# A nanobody against a cystatin domain from Opisthorchiidae

The nanobody in this study covers a mixed surface on its target, a cystatin domain-containing protein from Opisthorchiidae. The patch includes a helical face bearing both charged and nonpolar side chains, neighboring strands that present tyrosines, and a largely polar loop punctuated by prolines.

Target sequence: MWVSLVVAFACLSVYETQAYRFGLLGGYSQPECPTDEQQKMFSSMIQQSGQENGLSELDGSSTVDVLQVEMQIVQGTNYRGLVRVNDNDCYTVVIHEDLPNQYGSDGPYSILGVNDAECSPEIDC

Starting nanobody: QVQLVETGGGLVQPGGSLRLSCTASGFFLILYRPTWYRQAPGKQRELVAVISGLEATTNYTDSVRGRFTISRDNTKNMVYLQMNSLKPEDTAVYYCNVNDRDSWGQGTQVTVSS

Folding the sequences together gives this model.
């Protein structure tokens, strides 16, 4: 007889993980306009780590404009953003947000990849 | 140069409230898991509250859950600790930090006394 919802925290984590896995078998969501927080997260990550992740031409005066965002639920969340840098070149940038943990650790975000892209968002923001 | 500055401490009666602030410079708080700690006289520093992620996911040590609320303002690069229903046991110096850094601020003293 399993009553091990003492493992309720573990069960909740498992339920969340299973839900994420099931949801992610279908890939990325439809593109949406970035929220203010998503725009800030993308611009901050690119300013902090973009140079070492394929945006070697960045400097402190570069501007980053997020044109659309897609989401993929994994162990955490992948945000795939179409970004325009310096009102000129566009890239697809994928940023991973780790699952929350109980206490503080290294920052929850990492850049998974940057690829050249057309500045042709699928939606008008 | 990364810096974190705590403010907002003070003397308050039991049952009272205080709001602490942590101002960050040299990095973007949204990219990390800002954490409030406290240290009472003669005790080890303990974790109080943490906030992270775009959804501002929060967690608390059991003794403050339901009374304290951590929040942040990404525009101002600040993190707050709203402390309600304060008890004498909450008396401590409060610190904020990120990612287990060795560099600690001066902290802000909270004293709960009748």
């Amino acid at each position: 007889m399993w009553v091990s919802l003492v493992v309720a925290f573990a069960c909740l984590s498992v339920y969340e993980t299973q839900a994420y896995r099931f949801g992610l078998l279908g890939g990325y969501s439809q593109p949406e306009c970035p929220t203010d927080e998503q725009q800030k997260m993308f611009s901050s990550m690119i300013q902090q780590s973009g140079q070492e992740n394929g945006l070697s031409e960045l400097d402190g005066s570069s501007t980053v404009d997020v044109l659309q965002v897609e989401m993929q639920i994994v162990q955490g969340t992948n945000y795939r953003g179409l970004v325009r840098v310096n009102d000129n070149d566009c890239y697809t940038v994928v940023i991973h947000e780790d699952l929350p943990n109980q206490y503080g650790s290294d920052g929850p975000y990492s850049i998974l990849g940057v690829n050249d892209a057309e500045c042709s968002p699928e939606i008008d923001c | 140069q990364v810096q974190l500055v705590e403010t907002g401490g003070g003397l308050v009666q039991p049952g009272g409230s205080l709001r602490l602030s942590c101002t960050a410079s040299g990095f973007f708080l949204i990219l990390y898991r800002p954490t409030w700690y406290r240290q009472a006289p003669g005790k080890q520093r303990e974790l109080v509250a943490v906030i992270s992620g775009l959804e501002a996911t929060t967690n608390y040590t059991d003794s403050v859950r339901g009374r304290f609320t951590i929040s942040r303002d990404n525009t101002k690069n600040m993190v707050y600790l709203q402390m309600n229903s304060l008890k004498p046991e909450d008396t401590a110096v409060y610190y904020c930090n990120v990612n287990d850094r060795d560099s600690w601020g001066q902290g802000t003293q909270v004293t709960v006394s009748s």

Both chains are numbered sequentially, without an antibody numbering scheme. At the outset, the binder's CDR1 lies along the helix and reaches the loop, its CDR2 spans helix, strands and loop, and its CDR3 touches the loop. Every structure and binding effect described here is a computed prediction, not an experimental measurement. Each round makes replacements in the parent, the best design up to that point, and is judged against it.

## Round 1: L31Y

Binder L31, in CDR1, rests against the target's S44, M45, Q48 and Y109. Replacing it with tyrosine is computed to be unfavorable, and the variant cannot be placed reliably on the target. A rigid ring with a polar tip may suit this site less well than a compact aliphatic group.

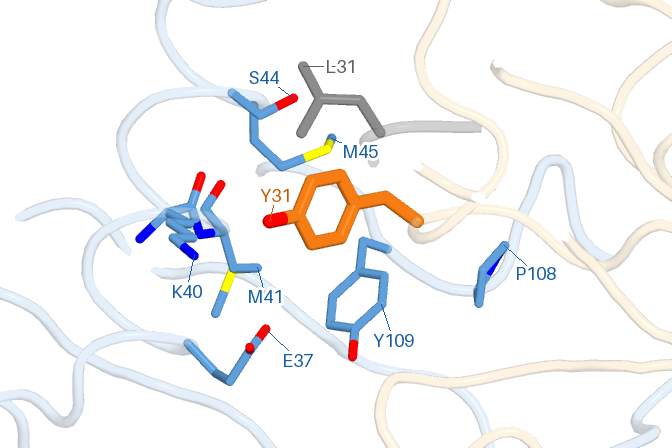
L31Y near target M41, S44, M45 and Y109, with the old side chain gray, the new one orange and target residues blue. These views use one predicted model apiece and draw its polar contacts as dashes; the text follows the consensus of the predictions, so the two can differ.

## Round 2: E55G

Glycine replaces E55, a CDR2 residue with no consistent target contact. The change is computed to be unfavorable, leaving the binding mode uncertain. Lost contacts cannot explain this, though glycine may make the loop too flexible.

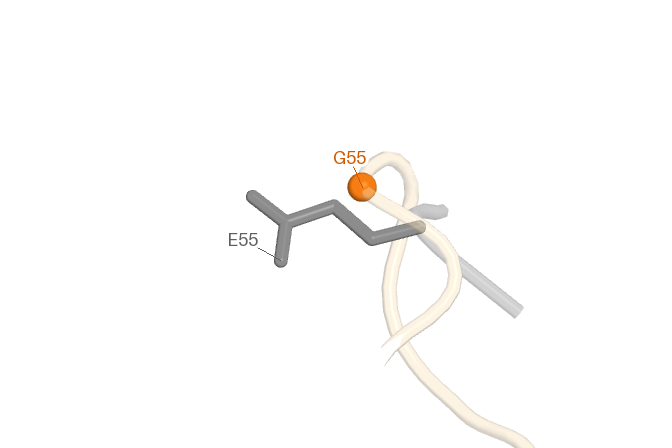
E55G, with no target residue near enough to be drawn.

## Round 3: L31K and Y32P

Both replacements fall in CDR1, where L31 meets the target helix and Y109, and Y32 hydrogen-bonds to target Q48 and touches G107. Together they are computed to be unfavorable. No dependable complex emerges. Lysine brings charge to a partly nonpolar site, while proline removes a hydrogen-bonding group and constrains the backbone; either could be responsible.

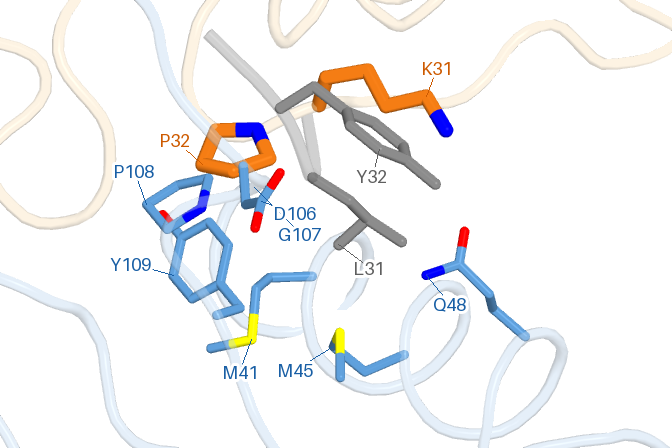
L31K and Y32P, laid onto the parent's pose near target M41, M45, Q48 and Y109.

## Round 4: S52V

S52, in CDR2, has no regular partner on the target. Valine here is computed to be favorable. It nestles against P100 and Y103 of the target loop, whose rings plausibly suit a small hydrocarbon better than a hydroxyl. The gain comes even though binder R33 loses its hydrogen bond to the backbone of target L99. S52V is carried forward.

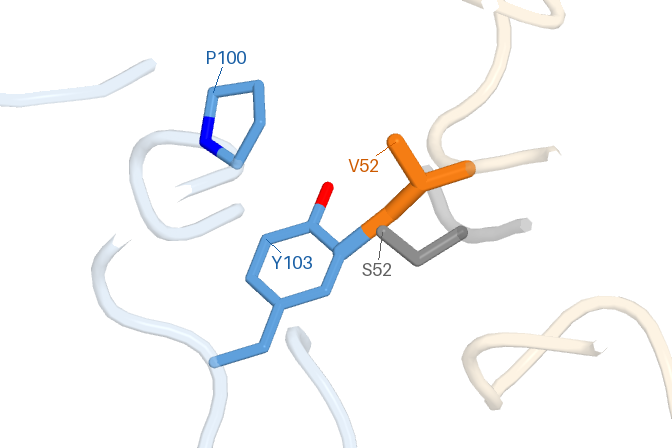
S52V beside target P100 and Y103.

## Round 5: E55D

Aspartate shortens binder E55, still without a steady partner, while keeping its charge. The effect is computed to be neutral, and the parent stays. D55 finds no lasting contact either, and neighboring L54 loses its backbone hydrogen bond to target Y109. Side-chain length seems to matter little here in this parent.

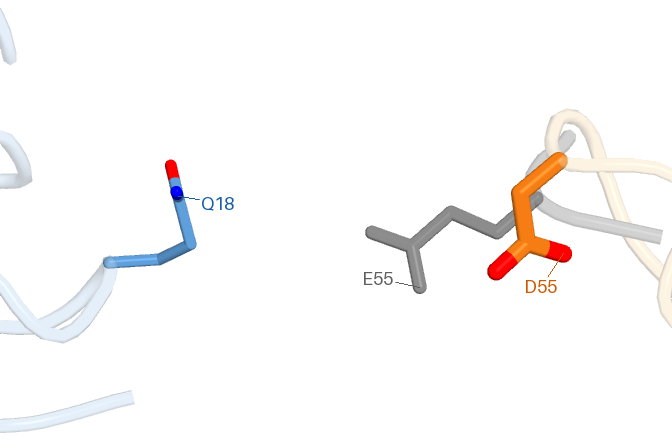
E55D with target Q18.

## Round 6: L31W and V52M

Two binder side chains grow: L31, against the target helix and Y109, and V52, against target P100 and Y103. The pair is computed to be strongly unfavorable, and the model settles on no trustworthy arrangement. Crowding at either site is plausible, but this round cannot separate them.

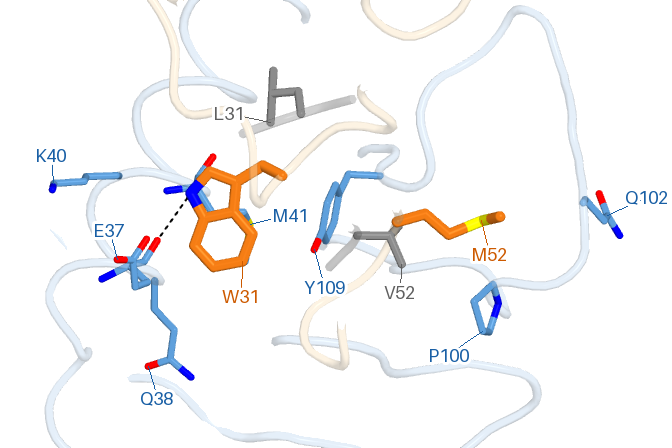
L31W and V52M near target M41, P100 and Y109.

## Round 7: L54P

L54, in CDR2, lies among the target's E37, Q38, M41, Y79 and Y109, and its backbone hydrogen-bonds to E97 and Y109. Proline is computed to be highly unfavorable. With no credible docking, the reason must be inferred: proline lacks both leucine's reach and a backbone NH, so it could spoil packing and hydrogen bonding at once.

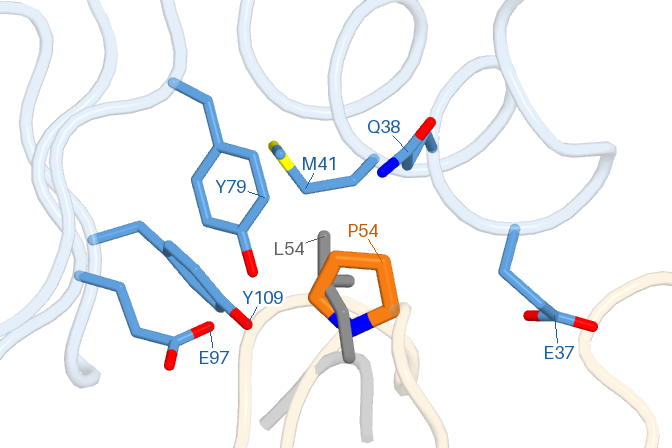
L54P amid target Q38, M41, Y79, E97 and Y109.

## Round 8: F28R and L54I

Arginine replaces CDR1's F28, which touches target S44 and Q47, while isoleucine replaces L54 between the target's helix and strands. The combination is computed to be markedly unfavorable, and the binder's position becomes unresolved. Arginine might be repelled by target K40, or isoleucine's branch near the backbone might fit poorly. Neither is tested alone.

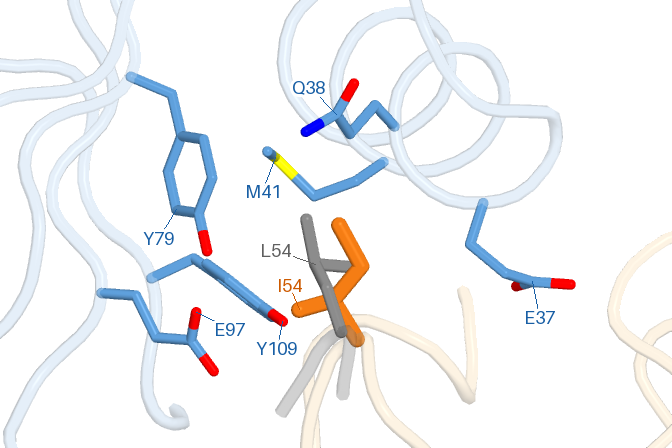
L54I amid target Q38, M41, Y79, E97 and Y109.

## Round 9: F28Q and E55I

Binder F28 gives up its ring beside target S44 and Q47 for an amide, and the unpartnered E55 becomes nonpolar. These replacements are computed to be very unfavorable, with no convincing bound structure. Lost aromatic packing or a disturbed CDR2 could each account for it.

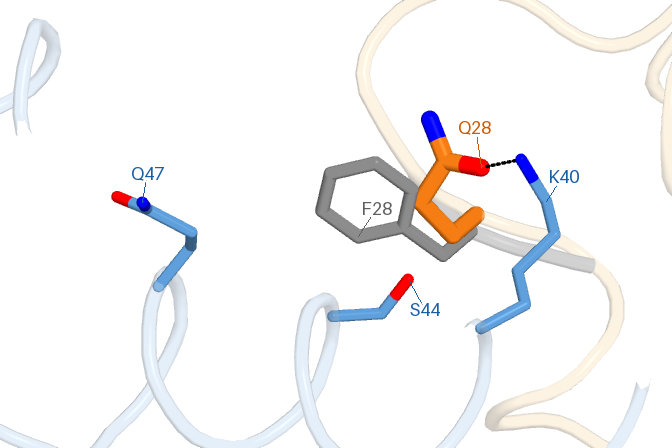
F28Q near target K40, S44 and Q47.

## Round 10: F28D and T57S

Aspartate replaces F28, the binder's contact with target S44 and Q47, and serine replaces T57, a CDR2 residue without a stable contact. The pair is computed to be favorable and enters the parent.

D28 forms a salt bridge with target K40, and S57 touches target P100. The rest of the interface adjusts: binder V52 reaches P108, and E55 meets T77 and hydrogen-bonds to Y79, while I30 leaves K40 and M41 and L31 leaves S44. Charge pairing and a closer CDR2 fit may both contribute, so neither replacement takes sole credit.

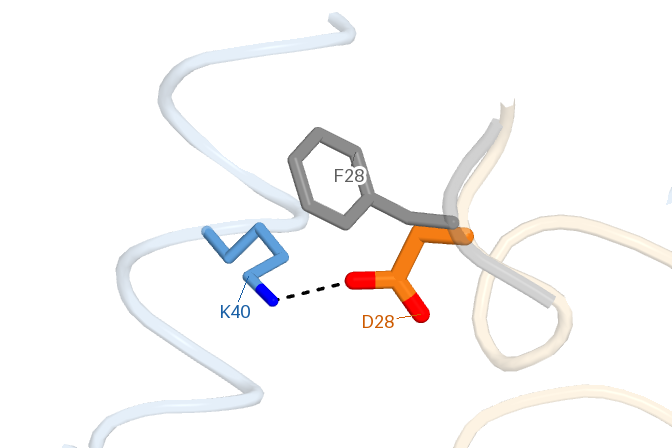
F28D beside target K40, with the old binder laid onto the new pose.

## Round 11: N59D and N99L

Binder N59, in CDR2, now touches target P100, and binder N99, in CDR3, touches target S105. Their joint replacement is computed to be neutral and is not kept. D59 stays against P100, while the new leucine touches target D106. Both positions appear tolerant, although opposing effects could cancel.

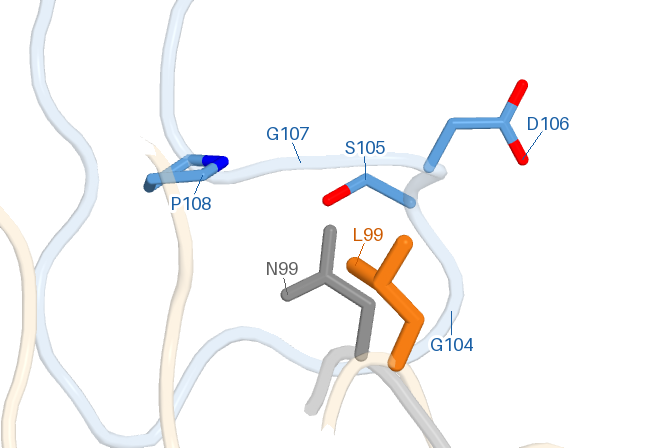
N99L beside target G104, S105 and D106.

## Round 12: E55G

In the present parent, binder E55 lies against target T77, Y79 and E97, hydrogen-bonding to Y79 and, through its backbone, to E97. Glycine is computed to be unfavorable. The position loses its hold on the strands, and new contacts from binder L31 to S44 and from R33 to the G104 backbone do not compensate. Because glycine also fares poorly in round 2, flexibility may add to the cost of the missing side chain.

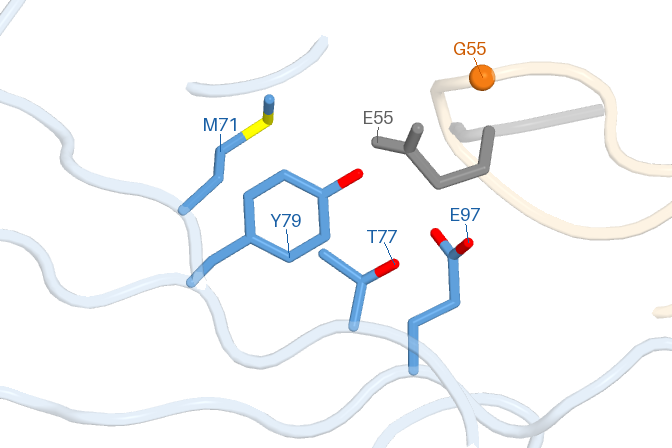
E55G near target M71, T77, Y79 and E97.

## Round 13: I30F

I30, in CDR1, touches E37 on the target helix. Phenylalanine is computed to be strongly unfavorable. The ring lies against target K40 and M41, binder D28 loses its salt bridge to K40, and binder L31 moves from M41 to S44, M45 and Y109. In this loop, the larger side chain apparently finds room by displacing its neighbors.

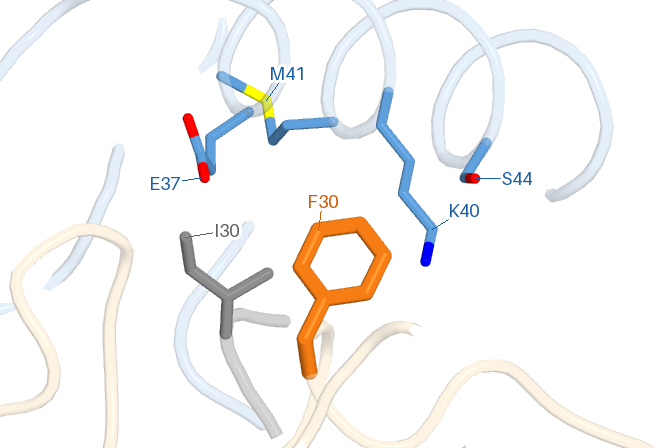
I30F beside target E37, K40, M41 and S44.

## Round 14: R33I and E55D

CDR1's R33 forms a salt bridge with target D98, hydrogen-bonds to the Q102 backbone and touches P108, while binder E55 engages T77, Y79 and E97. Replacing both is computed to be severely unfavorable, and no reliable complex results. Isoleucine cannot reproduce arginine's polar bonds. Aspartate, though tolerated in round 5, may also be too short for the contacts E55 now makes.

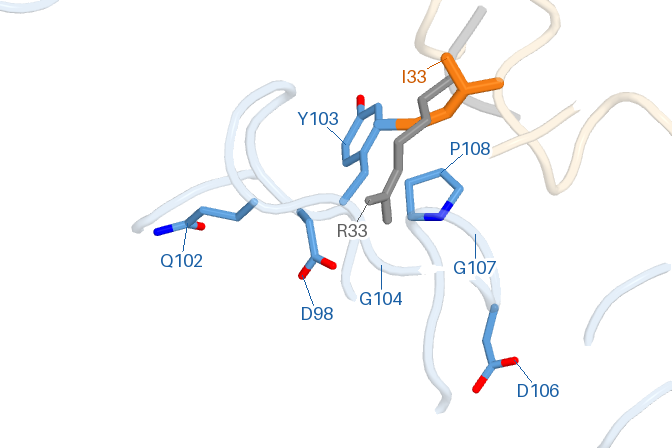
R33I near target D98, Q102 and P108.

## Round 15: L31W

Tryptophan alone replaces binder L31, which now leans on target M41. The change is computed to be highly unfavorable, leaving the orientation undetermined. As with tyrosine in round 1, a large ring seems hard to accommodate against the helix. This replacement could also suffice to explain round 6.

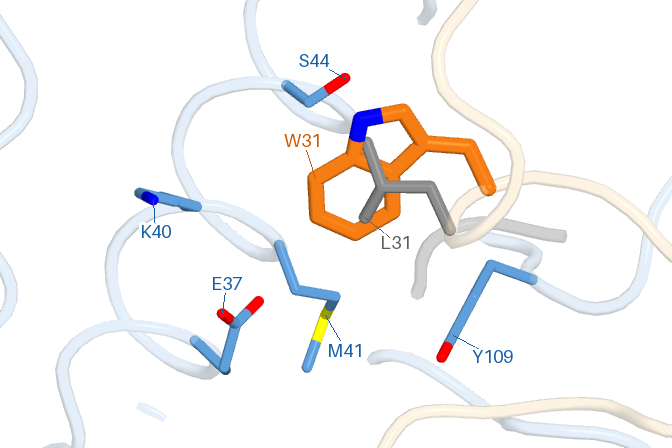
L31W near target E37, K40, M41, S44 and Y109.

## Round 16: G53P and T58V

In CDR2, G53 only grazes target E97 and Y109, and T58 makes slight contact with target P100. The double replacement is computed to be very unfavorable, without a well-defined binding mode. Such light contacts explain little. Proline may distort the backbone next to binder L54, although a cost from valine cannot be excluded.

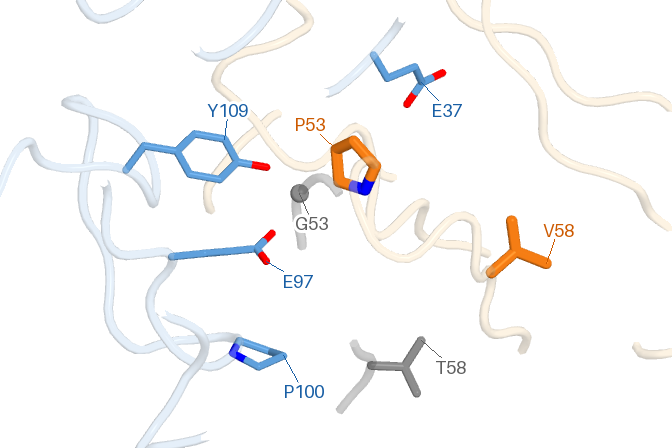
G53P and T58V near target E97, P100 and Y109.

## Round 17: R33Y and G53D

Tyrosine replaces R33, the binder's link to target D98, Q102 and P108, and aspartate replaces G53, which brushes target E97 and Y109. Together they are computed to be strongly unfavorable, and the complex cannot be modelled with assurance. Removing a positive charge and adding a negative one near the acidic E97 and D98 is a plausible cause, as is the loss of glycine's small size.

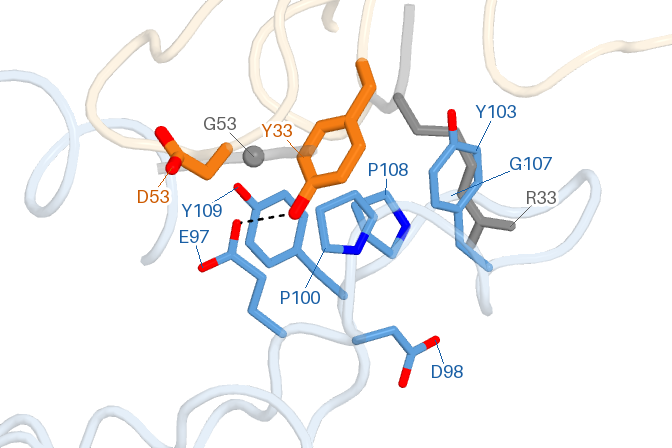
R33Y and G53D near target E97, D98, P108 and Y109.

## Round 18: I30F and P34N

Phenylalanine replaces binder I30, beside target E37, and asparagine replaces P34, a CDR1 residue with no steady target contact. The pair is computed to be favorable and is retained.

F30 lies against target E37 and K40, while N34 stays off the target. Binder D28 loses its packing against K40 but keeps the salt bridge, and R33 loses its salt bridge to D98. This variant differs from that of round 13 only by P34N, so that replacement changes how F30 fares. Removing proline may let CDR1 accommodate the ring, though the contacts do not establish this, and P34N is not tested alone.

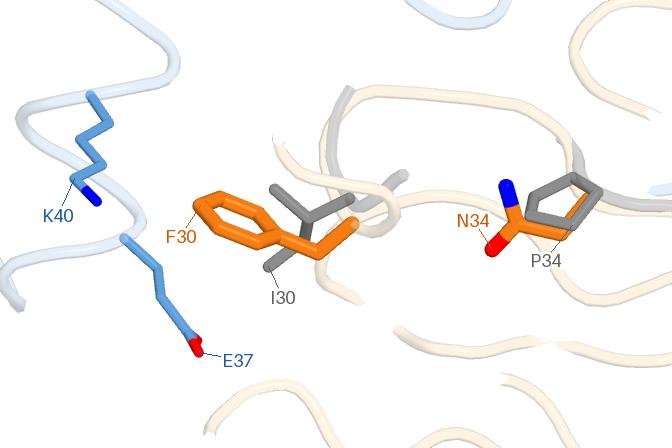
I30F and P34N with target E37 and K40.

## What this target asks of a binder

The best design comes from round 18 and carries F28D, I30F, P34N, S52V and T57S. It is computed to be far more favorable than the starting nanobody, with a confidently predicted interface.

Final nanobody: QVQLVETGGGLVQPGGSLRLSCTASGFDLFLYRNTWYRQAPGKQRELVAVIVGLEASTNYTDSVRGRFTISRDNTKNMVYLQMNSLKPEDTAVYYCNVNDRDSWGQGTQVTVSS

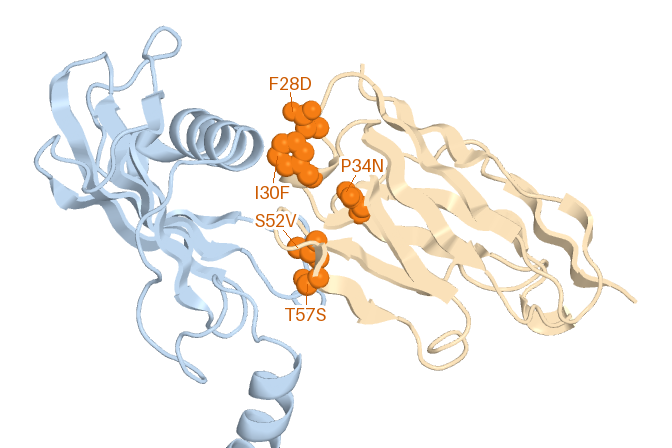
The whole final complex, with the target pale blue, the binder pale orange and the side chains that differ from the start as orange spheres.

Along the target helix, the predictions favor an acidic residue at binder position 28 to pair with K40, although D28 is tested only alongside S57. They favor leucine at 31 against M41, where larger rings fare poorly. Phenylalanine at 30 can cover E37 and K40, but succeeds only in company with P34N.

Between helix and strands, the predictions favor keeping binder L54, which fits among E37, Q38, M41 and Y79 and makes backbone hydrogen bonds to E97 and Y109. Beside it, E55 supplies a long polar side chain that reaches Y79, and G53 is best left small.

At the target loop, the predicted preference is for compact side chains around P100, notably binder V52, joined by V50, S57 and N59. R33 offers a long hydrogen-bond donor to the Q102 backbone; both variants that replace it fare badly, though each carries another change.

The predictions argue against bulk at binder position 31, glycine at 55 and proline at 54 and, less certainly, against proline at 32 or 53 and added negative charge facing the target's E97 and D98.